# Side-chain changes in a minibinder against 3-hydroxyisobutyrate dehydrogenase

Target, an amniote 3-hydroxyisobutyrate dehydrogenase or possibly one domain of it: MFIVLKSVCSRAMASKTPVGFIGLGNMGNPMAKNLVKHGYPVIAYDVFPEACKEFQDLGAQVTDSPADVAERADRIITMLPSSPNAKEVYTGANGILKKVKKGSLLIDSSTIDPAVSKELAKAVEKMGAVFMDAPYFISFKK

Starting binder, 79 residues: DVLRAYSSDPRDQRKLAYVLGAARLPVVTQGPILAQLMSEREVRAHFRRAFRELLRKQGLKDTPVARAALERIMDEVRQ

Predicted complex (target, then binder):
Amino acid sequence: MFIVLKSVCSRAMASKTPVGFIGLGNMGNPMAKNLVKHGYPVIAYDVFPEACKEFQDLGAQVTDSPADVAERADRIITMLPSSPNAKEVYTGANGILKKVKKGSLLIDSSTIDPAVSKELAKAVEKMGAVFMDAPYFISFKK
Amino acid sequence: DVLRAYSSDPRDQRKLAYVLGAARLPVVTQGPILAQLMSEREVRAHFRRAFRELLRKQGLKDTPVARAALERIMDEVRQ
Repeated sequence: MFIVLKSVCSRAMASKTPVGFIGLGNMGNPMAKNLVKHGYPVIAYDVFPEACKEFQDLGAQVTDSPADVAERADRIITMLPSSPNAKEVYTGANGILKKVKKGSLLIDSSTIDPAVSKELAKAVEKMGAVFMDAPYFISFKK
Repeated sequence: DVLRAYSSDPRDQRKLAYVLGAARLPVVTQGPILAQLMSEREVRAHFRRAFRELLRKQGLKDTPVARAALERIMDEVRQ
């Protein structure tokens, strides 16, 4: 067959690279499950290990820190409950910025203070990575 | 392909590929959730606004070719 596998021959489907997901609370849990349902390998972290158990059972790789997620995935989604939590996840001692790679994509879907979001965007971009606010939450903040 | 239809400039092609890849993840993760809270029309309008902002940030024109590419992403994810 010349067409290798019609649904798999899509470069997006056949070449799906891991997606990091940090924050598996009420909103983050179903978002991360949607990635699994669409065939993305997931690299997960949550400050509460019990939140990761379900995803480990689904075949996700669970890490011990946000920095470890950033080491293993070029595309990372954060869904965090507050501005202080977001600052810690990005800039903390074991935060994303410790191991983020140049060219990585950070998508923050959190509902946080717009000024903090801009601060995080600047910090991410200083590392040579790209910061994107989630379309849903950006639309409501603006 | 969509990249060549959008622009003959390889820099624009790379930027659009990046923007389309970046736009896919919110559609996958948030789309099914938003569909429980609002109409399909409103969900698609939300992603169209976010996509226009991404194009603008990358210095890319908002053209029918680019918009059609986003529509295909949203259609694919719904299926």

The site is largely nonpolar, combining target strand residues (L105, I107, V130, M132) with a helical surface (M31, N34, L35, H38). The starting binder, which is the first baseline, meets it mainly through helix 2. Structures and outcomes alike are computed rather than measured, with each change judged from the predicted interface.

## Helix 2 and its neighbors

The first candidate combines Q30R with L70F. Binder Q30 hydrogen-bonds to target S109, while L70, in helix 4, has no lasting contact. The variant is predicted to be a severely compromised binder. The pose shifts and R30 lies against target M31 and F137, nonpolar company that probably suits a charge poorly.

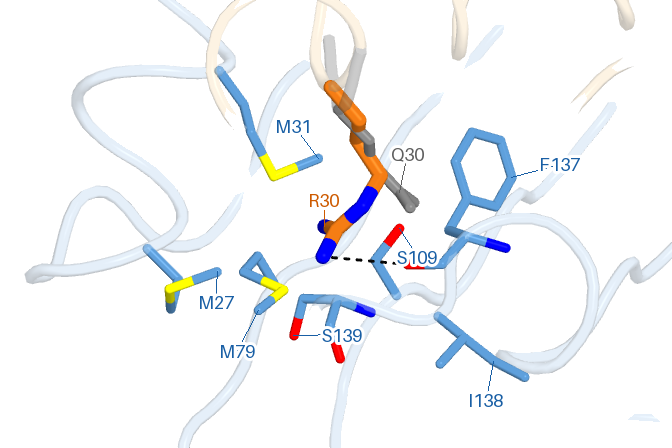
Q30R, with the old side chain gray, the new one orange, and target residues including M31, S109 and F137 blue. The close-ups each come from a single predicted structure, whose polar contacts are dashed; the description keeps to bonds found in a majority of the models.

L34P and H46F replace a helix 2 leucine resting on target Y136 and a helix 3 histidine grazing target P135 and F137. Predicted binding worsens sharply. No reliable placement emerges, possibly because proline, lacking a backbone amide hydrogen, disturbs helix 2.

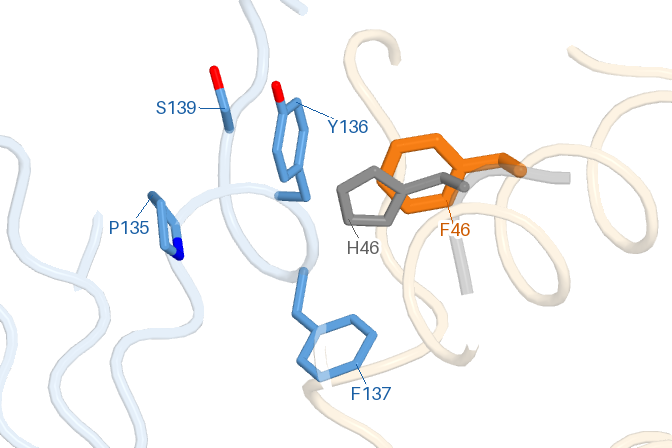
H46F beside target P135, Y136 and F137.

V28Q and P32T alter a valine seated against target L35, H38 and Y40 and a proline against target N34. One would expect this variant to bind far more weakly than the baseline. Its position on the target is uncertain; burying a polar amide in the valine's place may be costly.

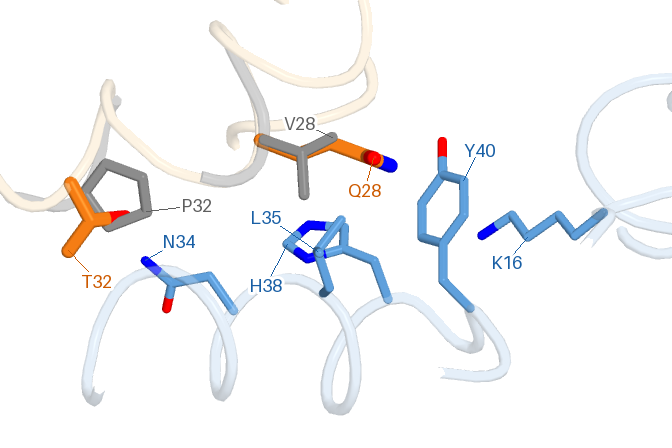
V28Q and P32T laid onto the baseline pose, near target N34, L35, H38 and Y40.

H46F, at the histidine bordering target P135 and F137, is next paired with E53Q, at a helix 3 position without a steady partner. The computed consequence is weaker binding. F46 only skims target F137, and binder L34 gains contact with that ring, which leaves the decline unexplained.

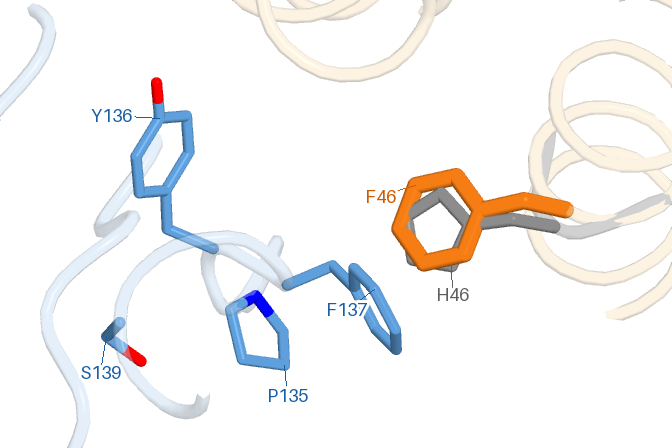
H46F with target P135, Y136, F137 and S139.

L25V and L37M change helix 2 leucines, the former lodged against target Y40, R75 and I107, the latter just reaching target Y136. The modelled interaction is greatly weakened, and the binder finds no dependable pose. Valine, shorter and less favorable in a helix, may underfill the space at position 25.

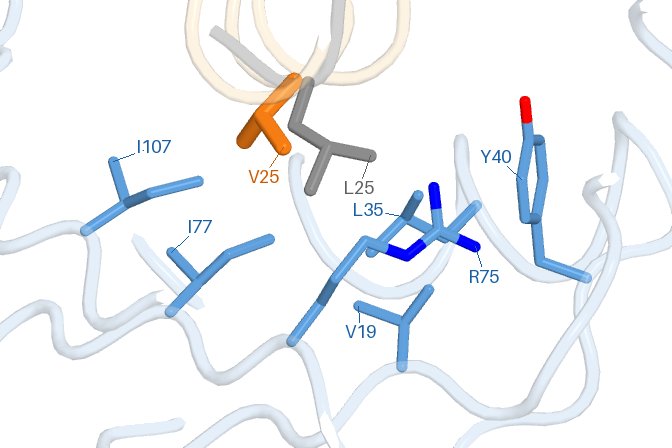
L25V among target Y40, R75, I77 and I107.

L34V shortens the leucine on target Y136, and F47Y adds a hydroxyl to a helix 3 ring with no persistent contact. This candidate behaves as a compromised binder in the prediction. It adopts a different pose, where V34 merely brushes target F140, suggesting that leucine's shape helps seat the helix.

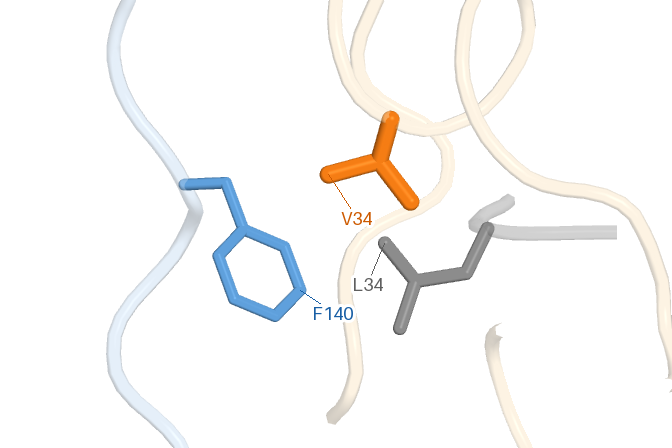
L34V near target F140, with the old binder laid onto the new pose.

L34Y enlarges that same leucine, alongside K57R at a helix 3 lysine lightly touching target F131. Computed binding worsens. Y34 meets target Y136 and F137 and hydrogen-bonds to the F137 backbone, R57 grazes target D133, and binder Q30 loses its bond to target S109. Added local contacts evidently need not improve the whole interface.

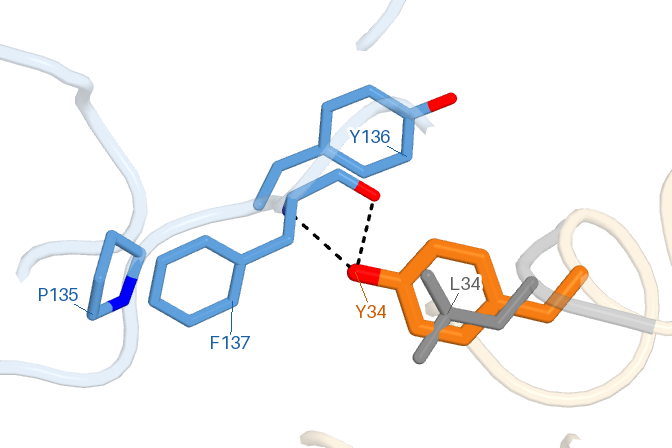
L34Y beside target P135, Y136 and F137.

L25F and Q30I replace the leucine against target Y40, R75 and I107 and the glutamine bonded to target S109. This variant is expected to bind far more tightly, and it becomes the baseline. In a shifted pose, F25 keeps the leucine's partners and adds target V19, L35 and I77, while I30 settles against target M31 and I138. Binder Y18 also gains a hydrogen bond to the target G103 backbone. Fuller nonpolar packing is the likely benefit, although neither change can be credited alone.

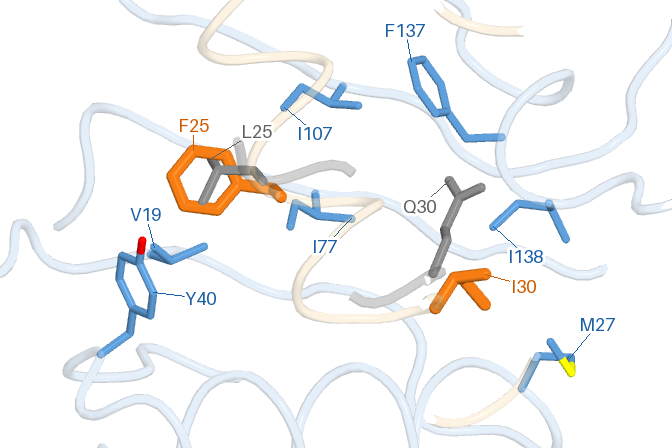
L25F and Q30I with target V19, Y40, I77, I107 and I138.

## Contacts around the target strands

In helix 3, R49K changes an arginine at the fringe of target K141 and K142, and Q58K a glutamine lying on target M132. The predicted result is poorer binding. K49 has no stable partner, and although K58 stays on target M132, binder V19 loses that contact. A charge beside this methionine may be unfavorable.

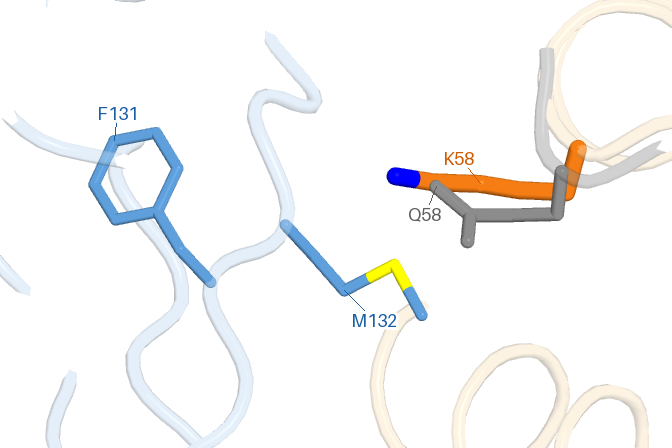
Q58K next to target F131 and M132.

V19Q and I33L alter helix 2 residues that touch target M132 and P30, respectively. The interaction is much weakened in the model, with no trustworthy arrangement of the complex. Added polarity beside the methionine or altered branching at position 33 could be responsible.

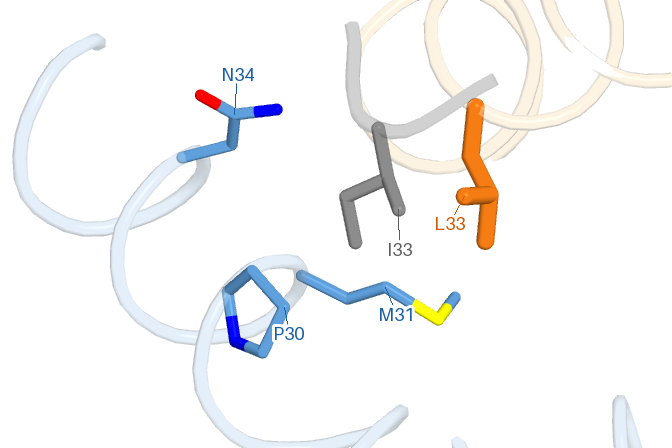
I33L near target P30, M31 and N34.

Y18R removes the tyrosine that bonds to the target G103 backbone and covers target L105 and V130, while P32H replaces the proline on target N34. The candidate is modelled as a greatly impaired binder, and its pose is unresolved. Arginine plausibly substitutes poorly for a ring on this nonpolar surface, though losing the proline may also matter.

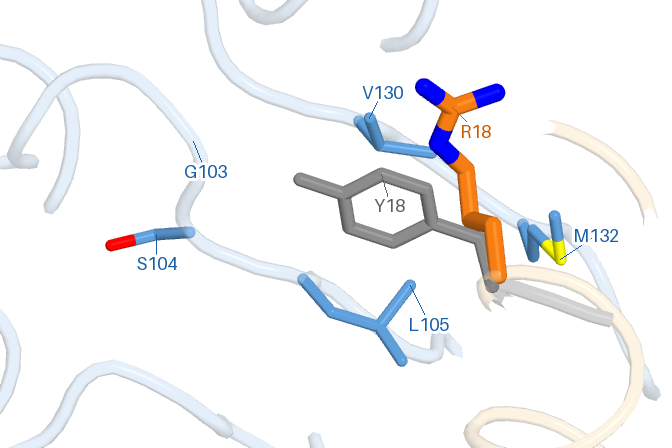
Y18R laid onto the baseline pose, by target G103, L105 and V130.

P26M replaces a helix 2 proline now resting on target F137, together with M74L at a helix 4 position that makes no regular contact. Predicted binding improves, and both changes join the baseline. M26 still touches target F137, L74 remains unengaged, and binder L54 gains target Y136, while binder A22 and A23 lose target M132 and F137, respectively. Methionine may allow a more regular helix, but its contribution is not isolated.

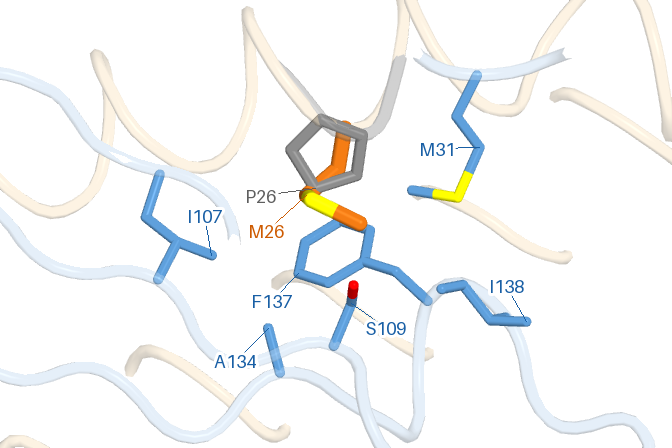
P26M among target M31, I107, A134 and F137.

## Helix 3 and the flanks of helix 2

A45R and F47H change helix 3 at an alanine without steady contact and a phenylalanine that now leans on target F137. One would expect much weaker binding than with the baseline. Neither new residue engages the target, binder E53 and L54 lose target Y136, and binder V28 loses target Y40. These contacts do not reveal which change is responsible.

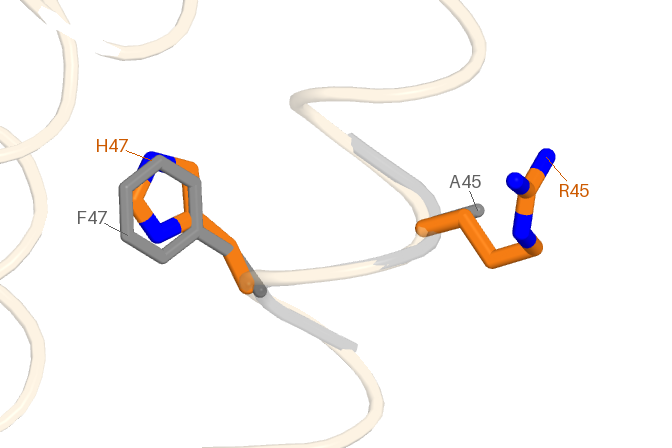
F47H and A45R, with the old binder laid onto the new pose and no target residue close enough to draw.

K15R and V28I affect a helix 2 lysine just within reach of target M132 and the valine against target L35, H38 and Y40. Here computed binding roughly holds, and the baseline is retained. R15 forms a salt bridge with target E125, to no evident advantage. I28 keeps the valine's partners, suggesting room for a slightly larger nonpolar group.

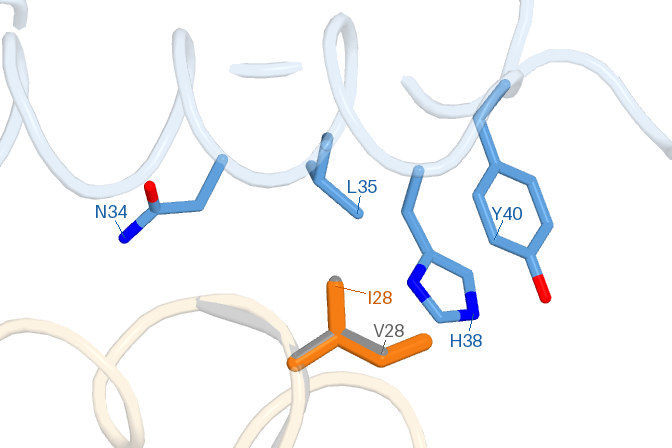
V28I against target L35, H38 and Y40.

The same V28I change is then combined with F47H, at the ring touching target F137. The predicted interaction is approximately preserved, and neither change is carried forward. I28 packs as before, H47 makes no lasting contact, and binder H46 gains a hydrogen bond to the target Y136 backbone. Histidine thus seems tolerable at position 47, casting suspicion on A45R in the earlier pairing, unless I28 compensates here.

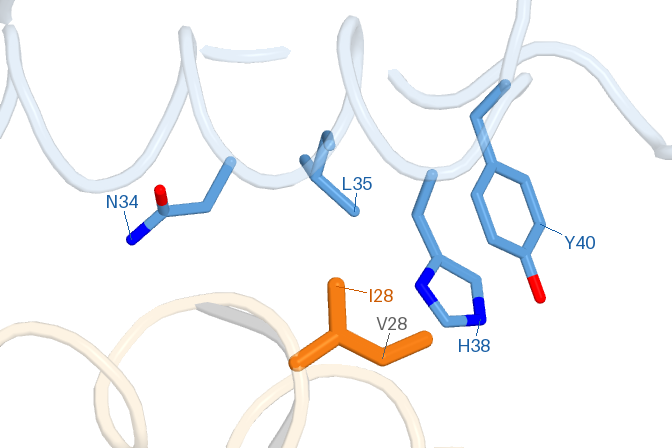
V28I with target N34, L35, H38 and Y40.

A22G and L54V trim a helix 2 alanine on target I107 and a helix 3 leucine spanning target M132, Y136 and F137. The variant is predicted to be a poorer binder. G22 makes only glancing contacts, V54 loses target Y136, and the salt bridge from binder K57 to target D133 disappears. Reduced packing and glycine's flexibility may both contribute.

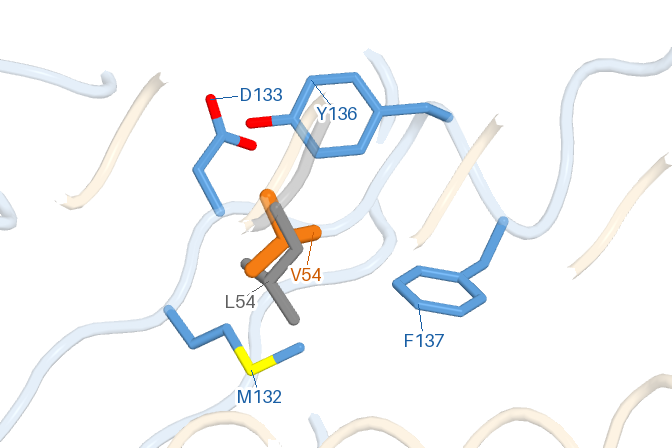
L54V beside target M132, D133, Y136 and F137.

## The interface as a whole

The best design carries L25F, P26M, Q30I and M74L. Its interface is modelled with confidence, and its predicted binding is far better than that of the starting binder.

Final sequence: DVLRAYSSDPRDQRKLAYVLGAARFMVVTIGPILAQLMSEREVRAHFRRAFRELLRKQGLKDTPVARAALERILDEVRQ

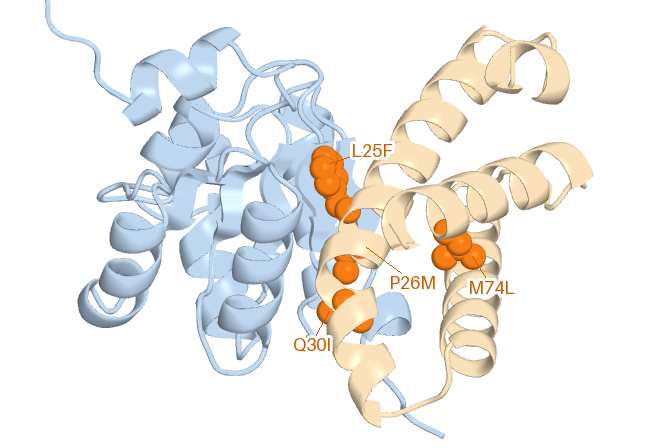
The final complex, with the target pale blue, the binder pale orange and side chains that differ from the start as orange spheres.

The predictions favor a nonpolar face on binder helix 2: phenylalanine at 25 against target V19, Y40, I77 and I107, methionine at 26 on target F137, and isoleucine at 30 against target M31 and I138. They also favor keeping binder Y18 over the target strands, valine or isoleucine at 28, and V19, A22, P32, I33 and L34. In helix 3, the favored design sets L54 across target M132, Y136 and F137, with binder K57 paired to target D133.

Candidates fare worse in the predictions when they carry a charge at binder position 18, 30, 45 or 58, glutamine at 19 or 28, a smaller side chain at 22, 25 or 54, phenylalanine at 46, or proline, valine or tyrosine at 34. Because the changes come in pairs, each single-position preference remains an inference.